Substitutions in a nanobody designed against a putative Se/S carrier protein-like domain

The starting design is a 118-residue nanobody (VHH) that sits against a helical stretch near the C-terminus of its target, a putative Se/S carrier protein-like domain-containing protein from Oscillospiraceae. All structures and effects described here are model predictions, untested by experiment.

Target sequence: MGKSYLIIAKNTGQMMLVDKIMRDNGIKTEIVPAPPRPGMACTKAVKISDSGLSLGKQLLSEKKVEVNSIVADEALVLGAFINSKLN

Starting design: QVQLQESGGGLVQAGGSLRLSCAASAALSRFKVMGWYRQAPGKERAAAAAASSSGLIYAADSVKGRFTISRDNAKNTVYLQMNSLKPEDTAVYYCAAVTRSNLSEMYWGQGTQVTVSS

Predicted complex (target, then binder):
Amino acid sequence: MGKSYLIIAKNTGQMMLVDKIMRDNGIKTEIVPAPPRPGMACTKAVKISDSGLSLGKQLLSEKKVEVNSIVADEALVLGAFINSKLN
Amino acid sequence: QVQLQESGGGLVQAGGSLRLSCAASAALSRFKVMGWYRQAPGKERAAAAAASSSGLIYAADSVKGRFTISRDNAKNTVYLQMNSLKPEDTAVYYCAAVTRSNLSEMYWGQGTQVTVSS
Repeated sequence: MGKSYLIIAKNTGQMMLVDKIMRDNGIKTEIVPAPPRPGMACTKAVKISDSGLSLGKQLLSEKKVEVNSIVADEALVLGAFINSKLN
Repeated sequence: QVQLQESGGGLVQAGGSLRLSCAASAALSRFKVMGWYRQAPGKERAAAAAASSSGLIYAADSVKGRFTISRDNAKNTVYLQMNSLKPEDTAVYYCAAVTRSNLSEMYWGQGTQVTVSS
């Protein structure tokens, strides 16, 4: 079983830049809905696997890309699951 | 189309144990979260226990330390071990699973009755 992480960018332009940086360096990505939050300018997040997390963080630091946050995908899904009242 | 089939419910005395099973018609690797909801008479359906594909675990405060969720990937089955059962645990228990982060594709079993006599 693999863990994954969501890279939550400050805006759509940054999200696309993050996606390109990851893919150009051999990190597989998936664009997924971002968790809702107040004032969010980007409704999408860049999903990467646990195996790409260390390199991904390094690349963002080297290119001075300061994203909003990086969060574990499974923790967010689990939280949404347990609070659901709908089929 | 994924189907979930619960089994293992029944009548048990307080203090007893039961193990519920939820067999999936697809590999468990397709689900990001699987777990168990329960609905007691006159109450809303609520999550009892759940696990993510990476092993993160949730248990409601009312069942912590008594209920344990586990998976058998070879059998495509999720289990709920219920120990030290109380009459308050009487409910229909539903297996549920999601394949996507935003819950857009949530699957439910038919439910299995658990009755705990005092």

Numbering is sequential along each chain rather than by an antibody scheme. Target F81 is surrounded by binder V33, Y37, A50, A96, V98, L103 and M106, while CDR2 lies along target E74, A75, L78 and I82. Substitutions are always in the binder, and each design is made from and compared with the parent, the best design so far.

Design 1. E105→R reverses the charge of a CDR3 residue with no steady target contact. The complex is predicted to be about as stable as before, and the parent stays. The pose shifts, with binder S52 gaining a hydrogen bond to target E74 and binder L103 leaving target A80. The arginine only grazes target N87, which may explain its small effect.

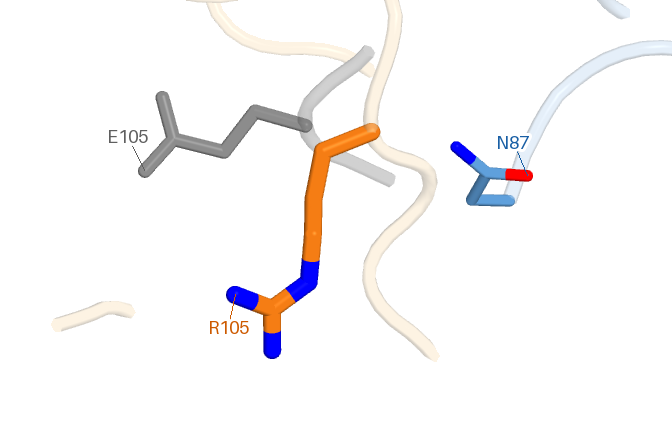
E105→R near target N87, with the old binder laid onto the new pose; in close-ups the old side chain is gray, the new one orange and target residues blue. The close-ups each come from a single predicted structure, whose polar contacts are dashed; a bond that most other predictions lack is treated as absent in the text.

Design 2. I57→T makes a CDR2 residue that brushes target L78 smaller and polar. In silico, affinity is on par with the parent, which is retained. Threonine makes the same marginal contact, suggesting that this side chain contributes little.

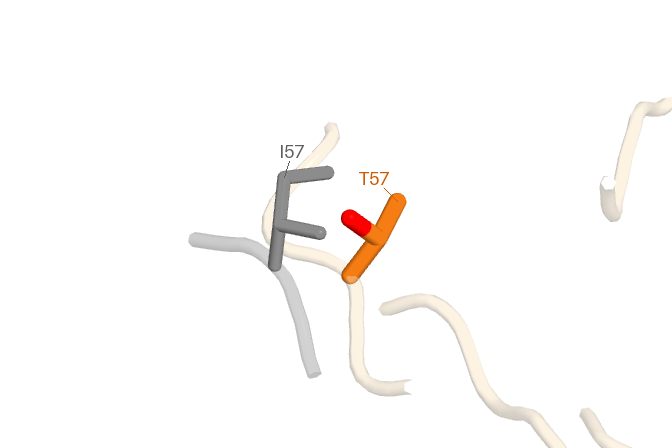
I57→T, with no target residue close enough to be drawn.

Design 3. G35→Y in CDR1, Y58→W in CDR2 and M106→V in CDR3 are made together. G35 grazes target F81, M106 packs against it, and Y58 rests on target L78 and I82. The model estimates diminished binding, and the set is dropped. No reliable pose emerges. Larger rings may crowd the helix, or valine may fall short of F81, but these effects cannot be separated.

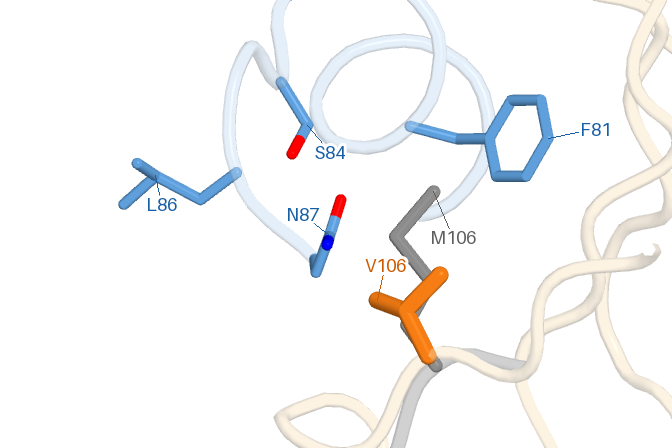
M106→V near target F81, S84, L86 and N87, with the variant laid onto the parent's pose.

Design 4. L103→F puts an aromatic ring in place of a CDR3 leucine lying against target A80 and F81. The variant is expected to bind like the parent and is not adopted. Its placement is uncertain, so contacts cannot explain the result.

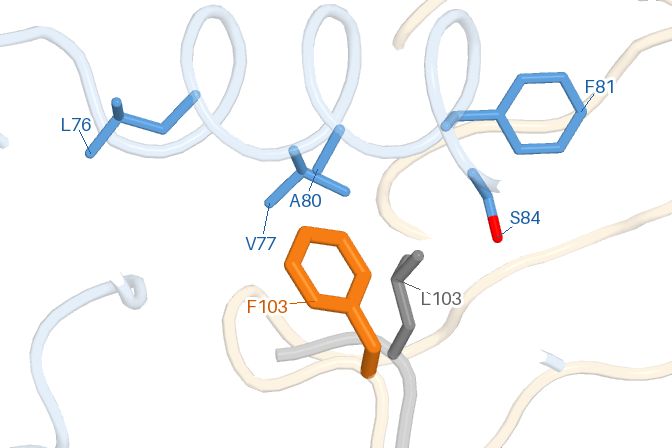
L103→F near target V77, A80 and F81.

Design 5. S52→F enlarges a CDR2 residue in light contact with target E74 and L78. This variant is predicted to bind less tightly than the parent and is discarded. The model cannot place it with confidence; a bulky ring plausibly lacks room so near the helix.

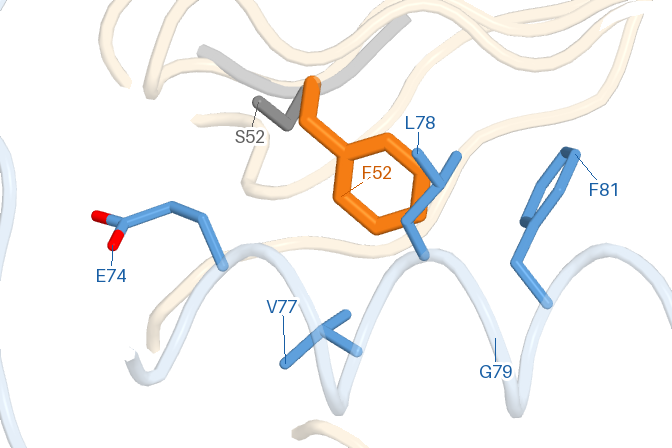
S52→F near target E74 and L78, with the variant laid onto the parent's pose.

Design 6. K32→R in CDR1 accompanies L56→F and Y58→A in CDR2. K32 lies against target V77 and near the like-charged target K47; L56 covers target E74 and A75, and Y58 covers L78 and I82. The modelled complex is about equally stable, and the parent stands. The pose is unresolved, and opposing effects could be cancelling.

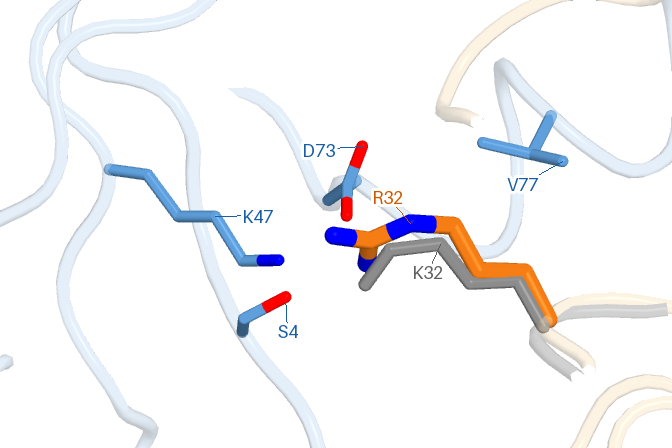
K32→R near target K47, D73 and V77, with the variant laid onto the parent's pose.

Design 7. R100→H shortens a CDR3 residue that only skims target V77. Computed affinity is level with the parent, so arginine stays. Histidine skims V77 too, implying that little depends on this side chain in the present pose.

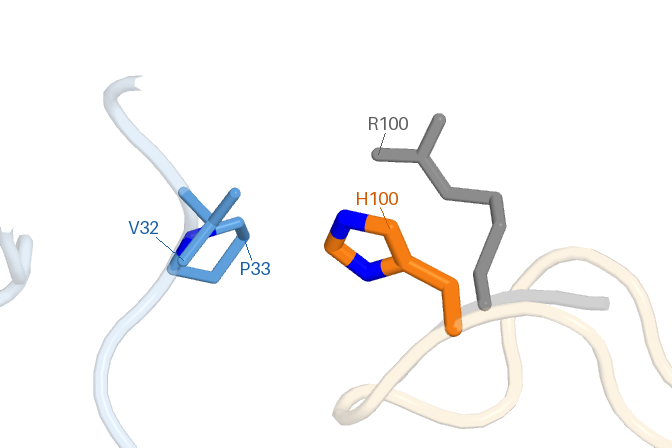
R100→H near target V32 and P33.

Design 8. S54→G in CDR2 is combined with N102→D and E105→R in CDR3. S54 sits against target K3 and E74, while the other two have no steady contact. The model estimates stronger binding, and this design becomes the parent. In a shifted pose, the G54 backbone and binder S52 hydrogen-bond to target E74, and binder Y37 adds a hydrogen bond to target S84. D102 has no steady contact, and R105 merely brushes target L86 and N87. Glycine may let CDR2 settle around E74. E105→R alone made no clear difference, but none of the three can be credited individually.

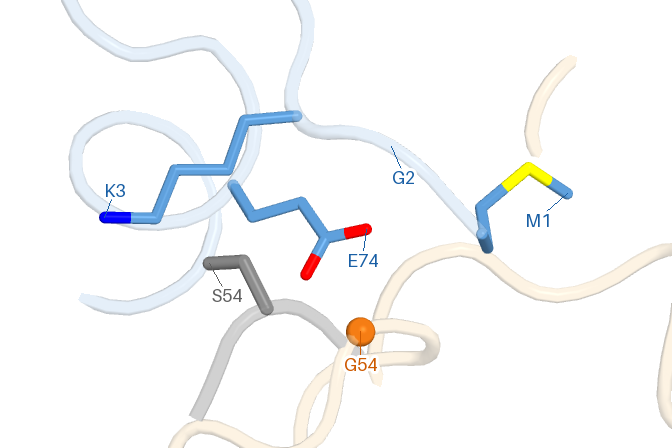
S54→G near target K3 and E74.

Design 9. K32→L removes a CDR1 lysine that now forms a salt bridge with target D73, while still touching target V77 and lying near target K47. The variant is predicted to bind better than the parent and replaces it. Leucine packs against D73, E74 and V77. CDR3 also rearranges: binder V98 moves from target L86 to V77, and binder L103 reaches target L6 and V32. Nonpolar packing and relief of repulsion from K47 apparently outweigh the lost salt bridge.

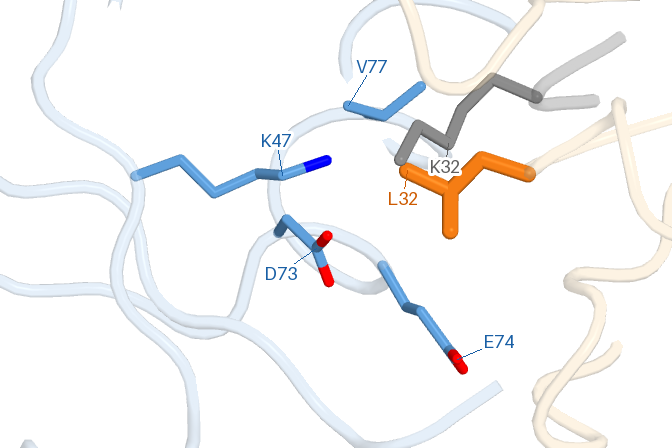
K32→L among target K47, D73, E74 and V77.

Design 10. G54→I in CDR2 joins R100→F and L103→F in CDR3. The G54 backbone bonds to target E74, and R100 now touches target M1. L103 contacts target L6, V32 and V77, with a backbone hydrogen bond to target P33. Predicted binding is far weaker, and the parent is kept. No dependable pose is found. Branched isoleucine might distort the CDR2 turn, but either phenylalanine could also be responsible.

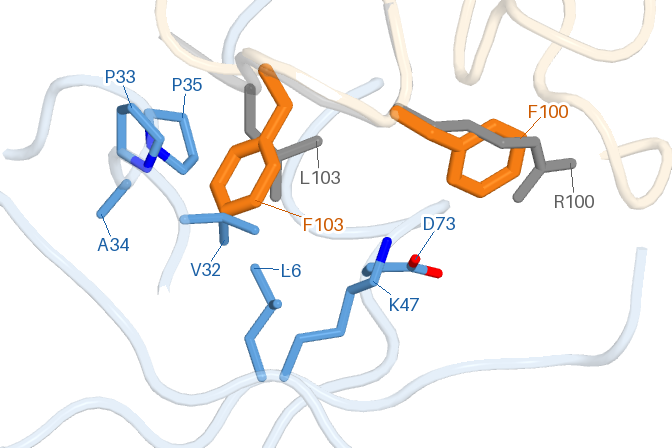
L103→F and R100→F near target L6, V32, P33 and K47, with the variant laid onto the parent's pose.

Design 11. V33→A trims a CDR1 side chain nestled against target V77, L78 and F81. The modelled complex is much less stable, so valine is retained. The pose becomes uncertain. Losing two methyl groups probably leaves a gap in the hydrophobic center of the interface.

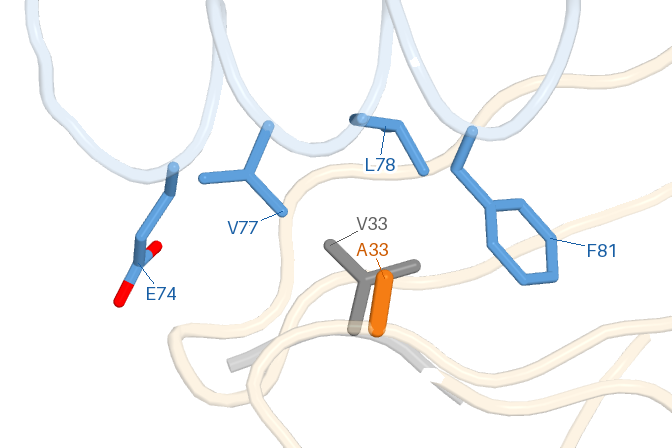
V33→A near target V77, L78 and F81.

Design 12. D102→N restores the original CDR3 residue where aspartate now rests against target P33. In silico, affinity declines sharply, and the reversion is not kept. Asparagine has no steady contact, and neighboring L103 loses target L6 and V32. The two side chains are similar in size, so aspartate's charge or hydrogen-bonding pattern may help hold the loop in place.

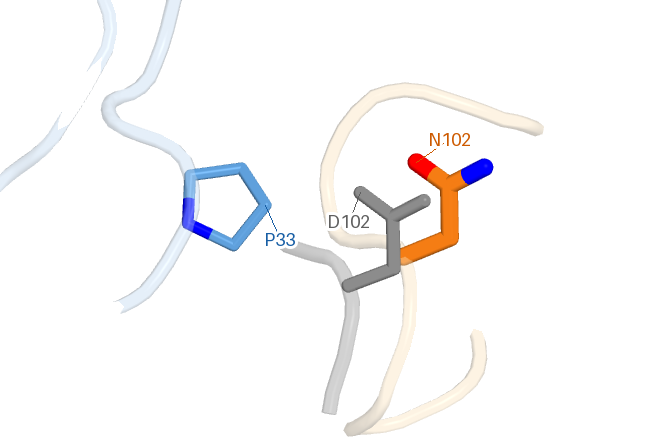
D102→N beside target P33.

Design 13. S29→E in CDR1 comes with V98→L and R100→S in CDR3. S29 has no steady contact, V98 touches target V77, and R100 touches target M1. The model estimates greatly diminished binding, and the parent is unchanged. With no trustworthy pose, the cause stays open, although both CDR3 substitutions alter residues in contact with the target.

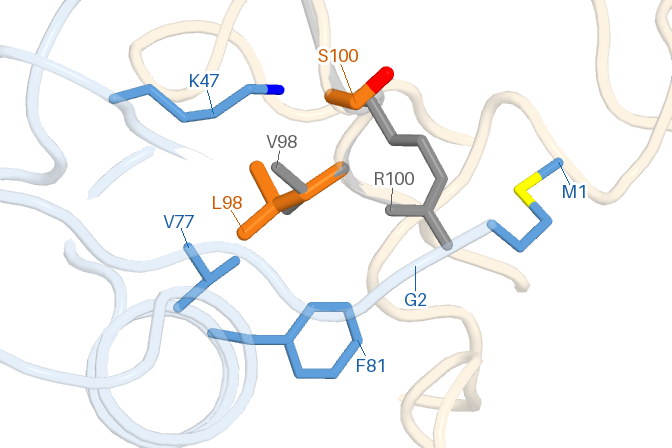
V98→L and R100→S near target M1, K47, V77 and F81, with the variant laid onto the parent's pose.

Design 14. L32→A shortens the CDR1 leucine lying across target D73, E74 and V77. The variant is expected to bind far worse than the parent and is set aside. It cannot be placed reliably. Alanine is uncharged like leucine, so the position seems also to need enough bulk to reach the helix.

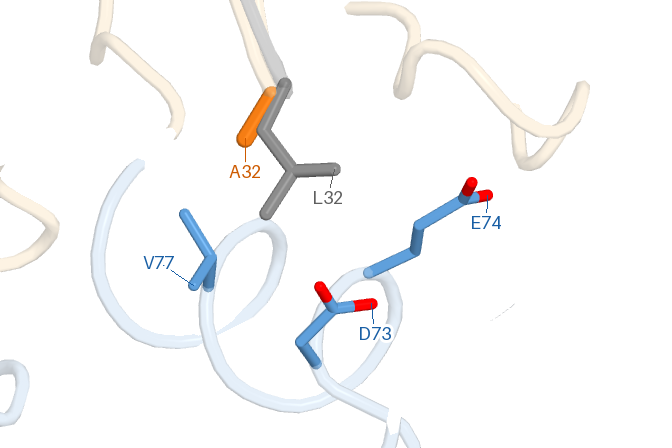
L32→A near target D73, E74 and V77, with the variant laid onto the parent's pose.

Design 15. R100→Y exchanges the CDR3 arginine touching target M1 for an aromatic residue. Predicted binding is much less tight, and arginine remains. Tyrosine only grazes target K47 and D73, and binder L103 loses target V32. Histidine was tolerated in design 7, so position 100 may have become sensitive only once CDR3 rearranged.

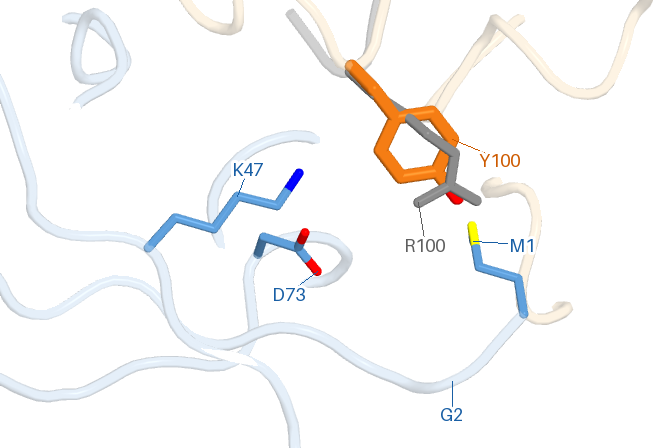
R100→Y near target M1, K47 and D73.

Design 16. L103→Y replaces the CDR3 leucine that contacts target L6, V32 and V77 and bonds through its backbone to target P33. The complex is predicted to be much more stable, and this design becomes the parent. Tyrosine keeps those contacts, extends its packing to target P35, K47 and D73, and hydrogen-bonds to the last two. It likely suits a site that offers nonpolar walls for the ring and charged partners for the hydroxyl.

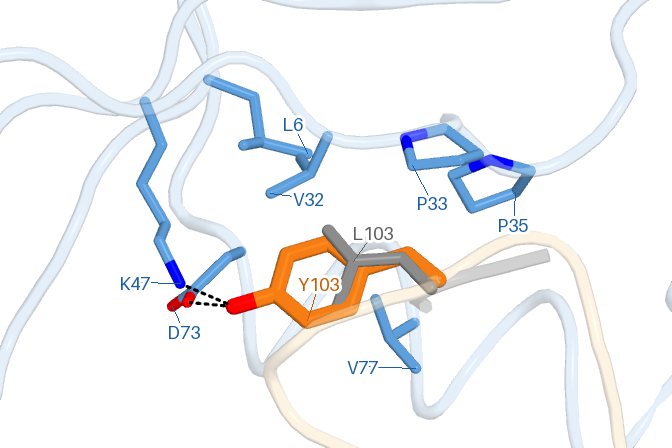
L103→Y among target L6, V32, P33, P35, K47, D73 and V77.

Design 17. R100→Y, D102→E and Y103→F are combined in CDR3. The R100 backbone now bonds to target K47, D102 rests on target P33, and Y103 makes the contacts just described. Computed affinity falls far below the parent's, and the set is dropped. F103 retains only target V77, E102 has no steady contact, Y100 brushes target E74, and binder S104 loses P33. The missing hydroxyl may matter, but R100→Y was already unfavorable alone, so the cause is not isolated.

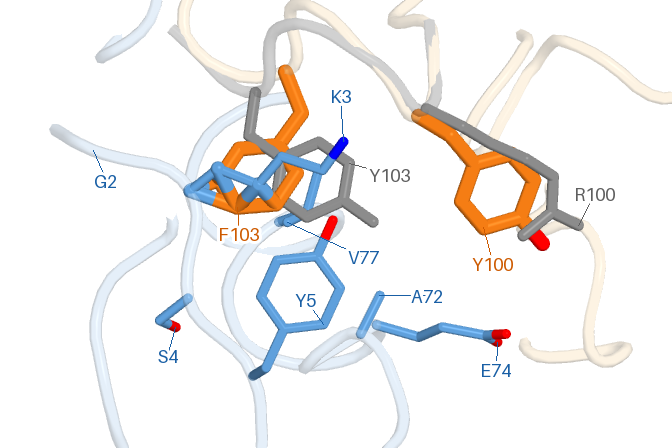
Y103→F and R100→Y near target K3, S4, E74 and V77, with the old binder laid onto the new pose.

The best design overall is design 16, carrying K32→L, S54→G, N102→D, L103→Y and E105→R. It is predicted to bind far better than the starting design, with a confidently modelled interface.

Final design: QVQLQESGGGLVQAGGSLRLSCAASAALSRFLVMGWYRQAPGKERAAAAAASSGGLIYAADSVKGRFTISRDNAKNTVYLQMNSLKPEDTAVYYCAAVTRSDYSRMYWGQGTQVTVSS

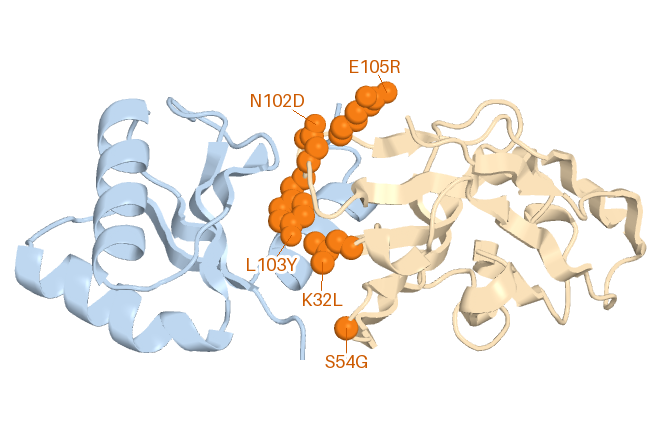
The final complex, with the target pale blue, the binder pale orange and side chains that differ from the start as orange spheres.

For this target, the predictions favor close nonpolar packing around its V77, L78 and F81. Binder V33 touches all three, supported by V98 on V77 and by Y37, A50, A96 and M106 on F81. Binder position 32 does best with leucine, uncharged beside target K47 yet long enough to reach the helix. In CDR2, the small S52 and G54 offer hydrogen bonds to target E74.

In CDR3, the predictions favor tyrosine at 103, packed against target L6, V32 and V77 and hydrogen-bonded to K47 and D73, with arginine at 100 and aspartate at 102 apparently supporting the loop. They disfavor trimming binder positions 32 or 33 to alanine, placing a bulky ring at 52 and, once CDR3 lies against target P33, introducing tyrosine at 100 or asparagine at 102.